Q: The target is a nucleotidyltransferase domain-containing protein from an unclassified Nitrospira.

Target sequence: MATPVTTTVDRARLTAIADRLRRDYGAARIILFGSAARDMVTAHSDIDLLVIAETRERFYERAASVLRTVRELSYGLPLAPIVLTAKELQARLDRGDQFMAEVVGTGVDL

Starting nanobody: QVQLVESGGGLVQPGRSLRLSCAASGYTISEYFTAWYRQAPGKQRELVASITSEGKTNYADSVKGRFTISRDNGKNTVYLQMNSLKPEDTAVYYCNVGVSPYWGQGTQVTVSS

Predicted structure:
Amino acid sequence: MATPVTTTVDRARLTAIADRLRRDYGAARIILFGSAARDMVTAHSDIDLLVIAETRERFYERAASVLRTVRELSYGLPLAPIVLTAKELQARLDRGDQFMAEVVGTGVDL
Amino acid sequence: QVQLVESGGGLVQPGRSLRLSCAASGYTISEYFTAWYRQAPGKQRELVASITSEGKTNYADSVKGRFTISRDNGKNTVYLQMNSLKPEDTAVYYCNVGVSPYWGQGTQVTVSS
Repeated sequence: MATPVTTTVDRARLTAIADRLRRDYGAARIILFGSAARDMVTAHSDIDLLVIAETRERFYERAASVLRTVRELSYGLPLAPIVLTAKELQARLDRGDQFMAEVVGTGVDL
Repeated sequence: QVQLVESGGGLVQPGRSLRLSCAASGYTISEYFTAWYRQAPGKQRELVASITSEGKTNYADSVKGRFTISRDNGKNTVYLQMNSLKPEDTAVYYCNVGVSPYWGQGTQVTVSS
């Protein structure tokens, strides 16, 4: 028997994080994906978020900015944000990125 | 605001065909990726077919050869032609453009004897 501590992440807490990102980071869309979206989070699973926002930051600086923005709400959560602009998401989809097509269509919009 | 309205679903017998429509307003569909997704009761939503802004298409293995995605830019509409329908195609079908958080209500497709 697998011993998953399948922990459903507090949806109210994730909603509060998404609301803070819309307010303070300018996020237009926040999508929960991966194991957390399927309610299959283990004790060691990341909480994967795709954040669509207009930003001039370099790609690798954006996760830190998101984590800083939601620090008070996300303490203790293994949040793993990926941040794209709408244009960057469009370009990935237009190149046939099937992983991204899955994320945007099958993830949970917060 | 962007709106998407799915239509064309219904109850059909196995082996028959349906054409679904995804009518968009608030933007021009030829400038964006559009995809069809479906969700059967008790199952996760899955990607069915996609079309890029340049017209390149992709299909899930379960529907290749039976379904065709296309668009009519003059009507600002994306279509899903579904041939040789099977009971396992039964689902609510949705379209989405990827960059938009807005989903339509979907259209029900039921394939049953």

A: All structures and binding effects here are computed predictions, not measurements.

Q: With each chain numbered sequentially, round one puts lysine in place of the binder's Thr52, a CDR2 residue resting against target Asp94. What happens?

A: The predicted effect is strongly negative, and no reliable pose emerges. Lysine could in principle pair with aspartate, but its long side chain may not fit here. The starting design remains the parent sequence.

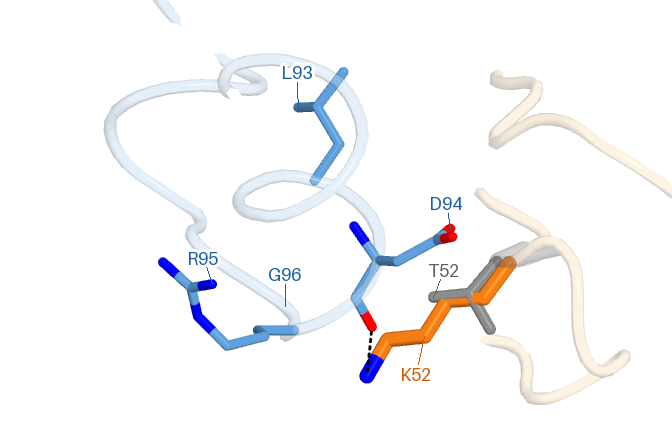
Lysine in place of Thr52 near target Asp94 and Arg95, with the old side chain gray, the new one orange and target residues blue. The close-ups each come from a single predicted structure, whose polar contacts are dashed; the text goes by what most predictions agree on, which may be fewer bonds.

Q: What about alanine in place of Val99, which sits in CDR3 against target Leu89 and Gln90?

A: It is predicted to be neutral and is not kept. Ala99 lies against target Val104 and takes over from Gly98 in making a backbone hydrogen bond to target Arg29, while Ser53 loses its bonds to target Asp94. A smaller nonpolar residue seems tolerable.

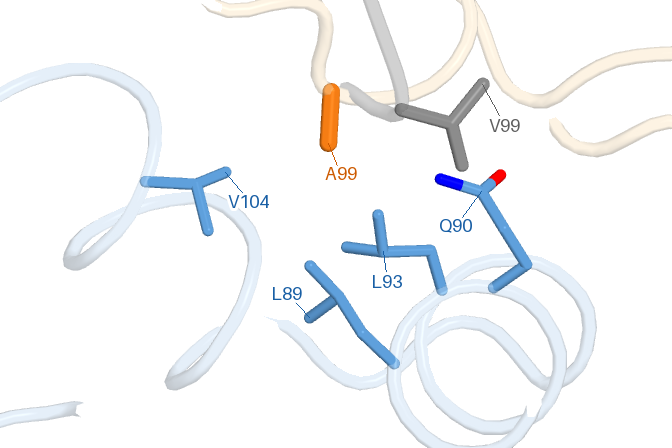
Alanine in place of Val99 near target Leu89, Gln90 and Val104, with the old binder laid onto the new pose.

Q: In CDR1, the backbone of Glu31 hydrogen-bonds to target Gln90. How does serine in place of Glu31 fare?

A: It scores level with the parent sequence, which stays. Ser31 only brushes target Asp94, and the binder's Phe33 gains a backbone bond to that aspartate, possibly offsetting the lost one.

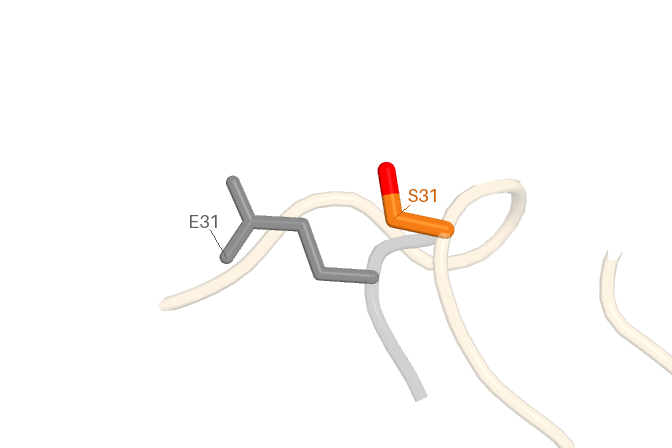
Serine in place of Glu31, with no target residue close enough to draw.

Q: And arginine in place of the same Glu31?

A: The predicted effect is neutral, so glutamate stays. Arg31 merely grazes target Gln90. Since acidic, basic and small side chains fare alike, this one probably contributes little.

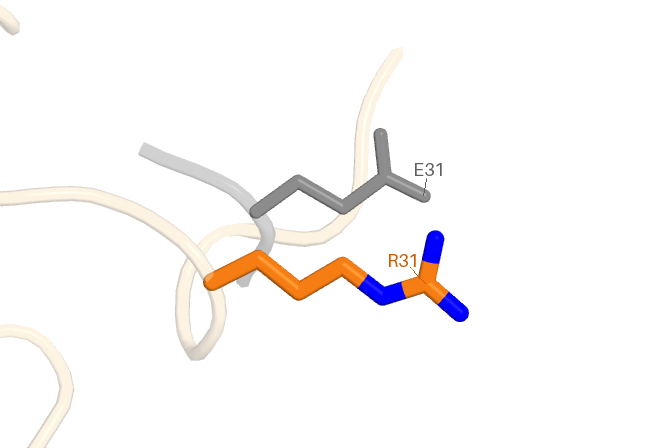
Arginine in place of Glu31, with no target residue near enough to show.

Q: Next come leucine in place of Glu31, asparagine in place of Thr52 and valine in place of Pro101, a CDR3 residue lying against target Arg29. How do they do together?

A: The variant is predicted to bind worse and is dropped. Leu31 has no lasting contact, Asn52 hydrogen-bonds to the backbone of target Asp94, and Val101 still meets Arg29. The binder's Ser100 loses its backbone bond to Arg29, and its Gln44 leaves target Arg38. Removing proline may loosen CDR3, but no single replacement can be blamed.

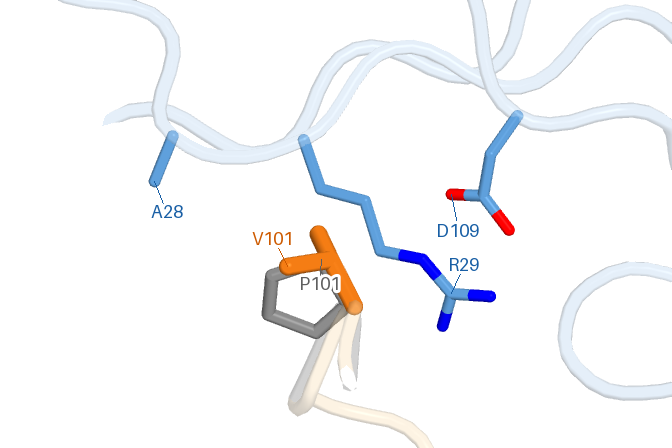
Valine in place of Pro101 beside target Ala28, Arg29 and Asp109.

Q: Tyr32 in CDR1 makes only faint contact with target Gln90. What does arginine in place of Tyr32 do?

A: It is predicted to bind better and becomes the parent sequence. Arg32 only skims target Gln90 and Asp94, but the bonding around it changes. The binder's Phe33 gains a backbone bond to Asp94, Ser53 trades its earlier Asp94 bonds for one between backbones, and Ser50 bonds to target Gln98, though Ser100 lets go of target Arg29. A positive charge near Asp94 plausibly favors this arrangement.

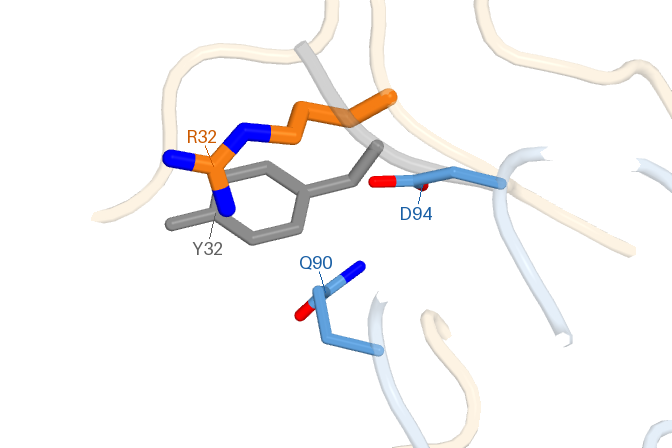
Arginine in place of Tyr32 near target Gln90 and Asp94, with the old binder laid onto the new pose.

Q: Now take isoleucine in place of Thr34, glycine in place of Thr52 and arginine in place of Lys56. Thr52 now lightly touches target Asp94, Arg95 and Gly96, while the other two have no stable contact.

A: This scores above the parent sequence, and all three are carried forward. Ile34 stays off the target, Gly52 brushes Asp94, and Arg56 brushes Arg95 and Gly96. The binder's Tyr27 gains a hydrogen bond to target Gln90. Glycine may let CDR2 settle closer, but the credit cannot be divided.

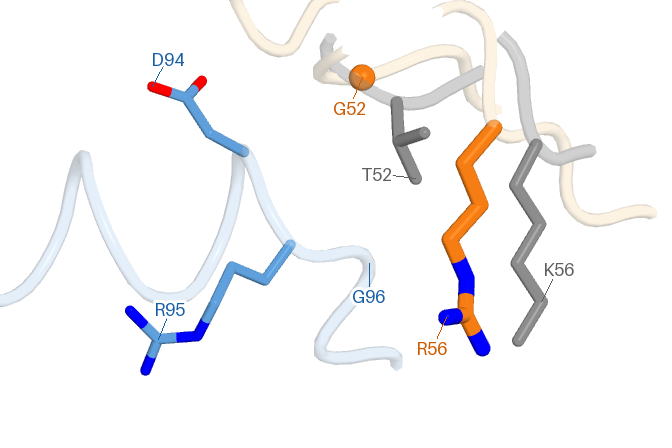
Glycine in place of Thr52 and arginine in place of Lys56, near target Asp94, Arg95 and Gly96.

Q: Gly98 in CDR3 bonds through its backbone to target Arg29. What comes of aspartate in place of Gly98?

A: It is predicted to be highly deleterious, with no dependable pose, so glycine stays. The loop may need glycine's flexibility or its lack of a side chain.

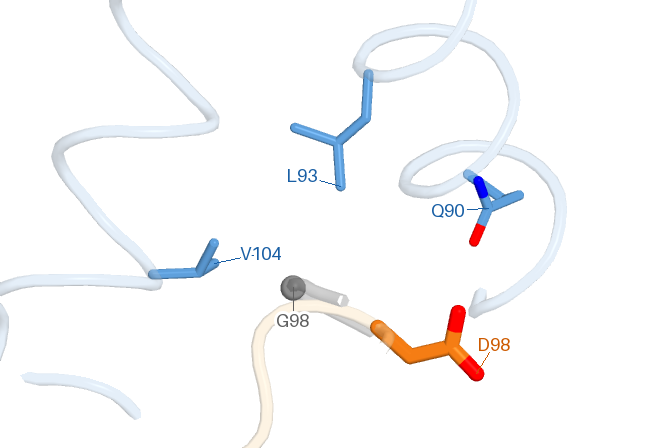
Aspartate in place of Gly98 near target Gln90, Leu93 and Val104.

Q: What about serine in place of Val99, against target Leu89 and Gln90?

A: That design is predicted to bind far more weakly and is discarded. Ser99 meets target Ala86 instead. The binder's Tyr27 loses target Gln90, and Phe33 loses target Asp94 and Ala101, despite new bonds from Ser53 to Asp94 and from Trp103 to target Asp109. Alanine was tolerated in an earlier parent sequence, so polarity seems a likelier problem than size.

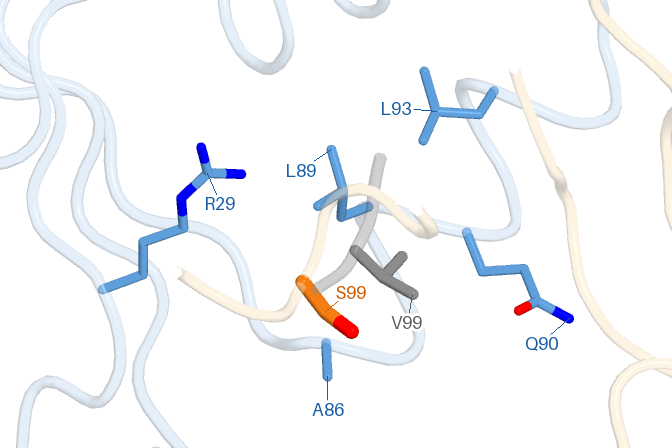
Serine in place of Val99 near target Ala86, Leu89 and Gln90.

Q: In the current parent sequence, Arg32 lies against target Gln90 and forms a salt bridge with target Asp94. How does phenylalanine in place of Arg32 compare?

A: It scores below, and arginine is retained. Phe32 hardly reaches Gln90 and cannot form the salt bridge. Tyr27 loses its bond, the Phe33 backbone switches from Asp94 to Gln90, and Ser53 returns to its original bonding. Arginine outdoes both aromatic residues here, which suggests that its charge matters.

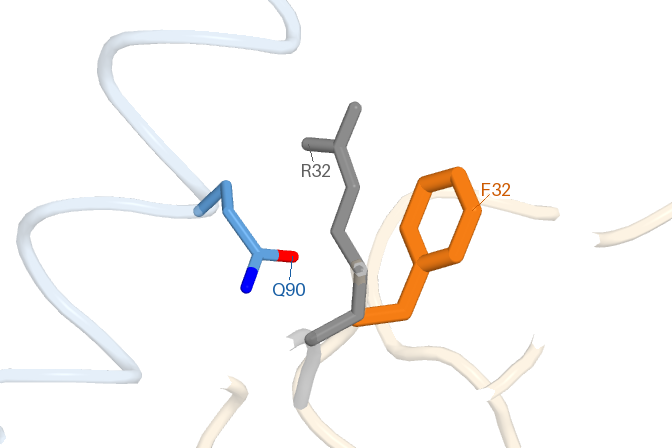
Phenylalanine in place of Arg32 near target Gln90, with the old binder laid onto the new pose.

Q: Suppose we put phenylalanine in place of Gly98, whose backbone bonds to target Arg29.

A: The predicted effect is heavily negative, so it is not adopted. Phe98 nestles against target Ala86, Leu89, Gln90, Leu93 and Val104, but the Arg29 bond disappears. So do the Tyr27 and Phe33 bonds, while Glu31 and Ser53 revert to their starting ones. The ring probably pushes the loops out of position, costing more than its hydrophobic contact gains.

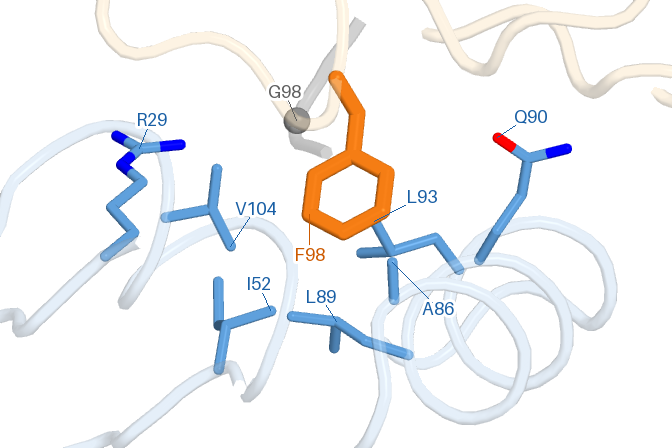
Phenylalanine in place of Gly98 among target Leu89, Gln90, Leu93 and Val104.

Q: Another round combines asparagine in place of Ser53, arginine in place of Gly98 and tyrosine in place of Pro101. Ser53 hydrogen-bonds to the backbone of target Asp94, and the other two contact target Arg29.

A: This is predicted to bind much worse, has no trustworthy pose and is dropped. Losing Gly98 could be enough, given the earlier rounds, but the three effects cannot be separated.

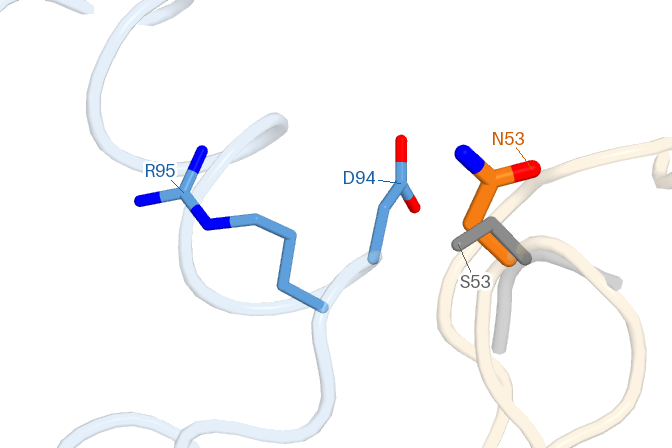
Asparagine in place of Ser53 near target Asp94 and Arg95, with the variant laid onto the earlier design's pose.

Q: What of asparagine in place of Arg32, leucine in place of Phe33 and tyrosine in place of Asn58? Arg32 pairs with target Asp94, Phe33 covers target Leu93 and Ala101, and Asn58 in CDR2 leans on target Gln98.

A: The combination scores far below the parent sequence, which stands, and yields no credible pose. Giving up both the charge and the aromatic ring may undo CDR1's hold, though none of the replacements is tested alone.

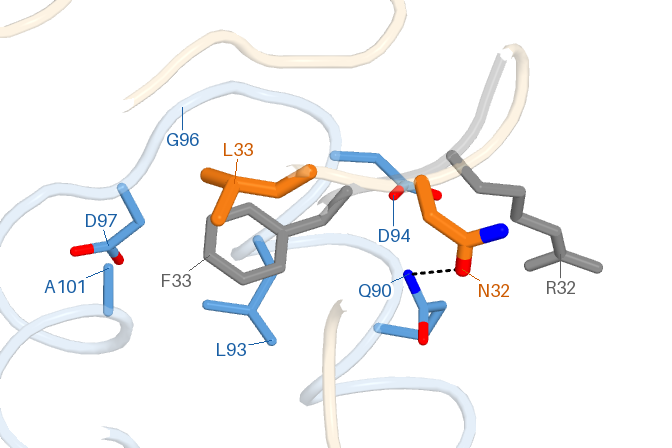
Asparagine in place of Arg32 and leucine in place of Phe33, near target Leu93, Asp94 and Ala101.

Q: Consider serine in place of Gly52, tyrosine in place of Asn58 and serine in place of Val97. Gly52 grazes target Asp94, Asn58 meets target Gln98, and Val97 in CDR3 just reaches target Leu93.

A: The set is predicted to be deleterious and is left behind. Ser52 presses on Asp94, Tyr58 keeps the Gln98 contact, and the Ser97 backbone bonds to target Gln90. Ser53 regains its original bonds, but Tyr27 loses Gln90 and Phe33 loses Asp94 and target Ala101. CDR1 seems to be unseated, though by which replacement is unclear.

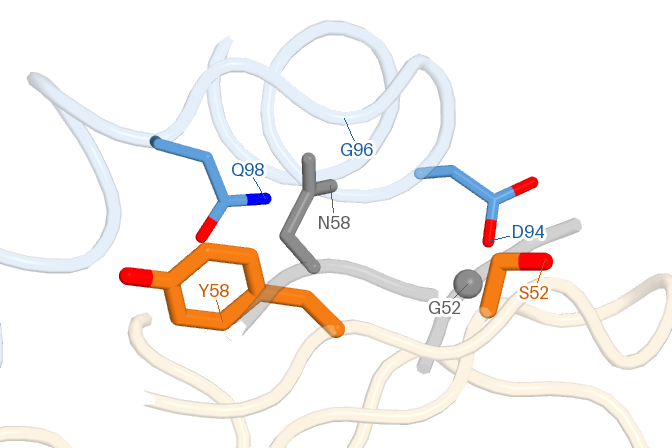
Serine in place of Gly52 and tyrosine in place of Asn58, near target Asp94, Gly96 and Gln98.

Q: Arg56 in CDR2 lightly touches target Arg95 and Gly96. What happens with serine in place of Arg56?

A: It is predicted to bind about as well, and arginine stays. Ser56 only skims target Asp94. This hints that the earlier three-part gain owes little to Arg56.

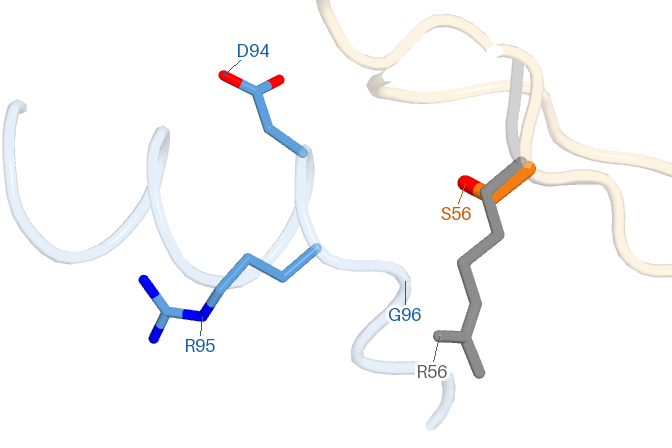
Serine in place of Arg56 near target Asp94, Arg95 and Gly96.

Q: And aspartate in place of Ser53, which rests on target Asp94 and hydrogen-bonds to its backbone?

A: It is predicted to bind more tightly and is kept. Asp53 preserves the bond between backbones and lies against both Asp94 and target Arg95. Its negative charge may suit that arginine, although no salt bridge is modelled.

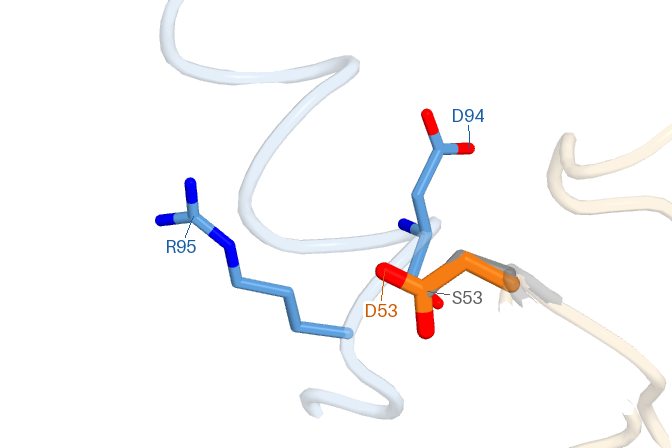
Aspartate in place of Ser53 beside target Asp94 and Arg95.

Q: Which design is best overall?

A: That last one, which carries Arg32, Ile34, Gly52, Asp53 and Arg56. It has a confidently modelled interface and is predicted to bind far better than the start.

Final sequence: QVQLVESGGGLVQPGRSLRLSCAASGYTISERFIAWYRQAPGKQRELVASIGDEGRTNYADSVKGRFTISRDNGKNTVYLQMNSLKPEDTAVYYCNVGVSPYWGQGTQVTVSS

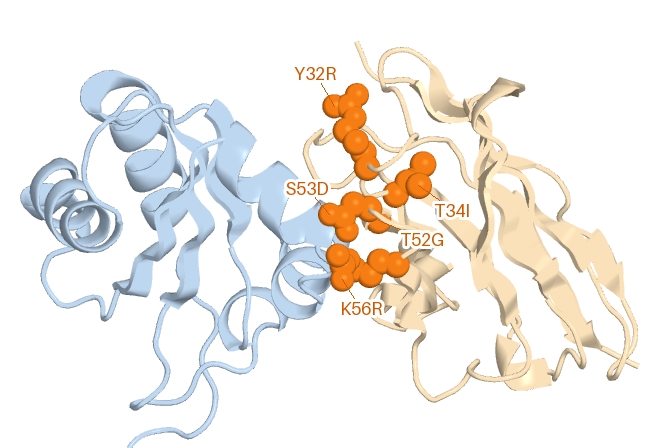
The final complex, with the target pale blue, the binder pale orange and side chains that differ from the start as orange spheres.

Q: What does this target want from a binder?

A: The predictions favor a close grip on the helical stretch from target Leu89 to Arg95. That means arginine at binder position 32 beside target Asp94, although the final model shows contact without the salt bridge, and aspartate at 53 beside target Arg95. Phe33 covers target Leu93 and Ala101, and hydrogen bonds from Tyr27 to target Gln90 and from the Phe33 backbone to Asp94 accompany the best designs.

In CDR3 they favor glycine at 98, bonding to target Arg29, and a small nonpolar residue at 99. The framework's Tyr37, Arg45 and Trp103 hold the region around target Ala101 and Gly105, though they were never varied. Positions 31 and 56 look tolerant.

The predictions argue against lysine at 52, where the best design has glycine, and against an aromatic ring at 32, charge or bulk at 98, and serine at 99. Extra contact at one position is not expected to help if it displaces the neighboring loops.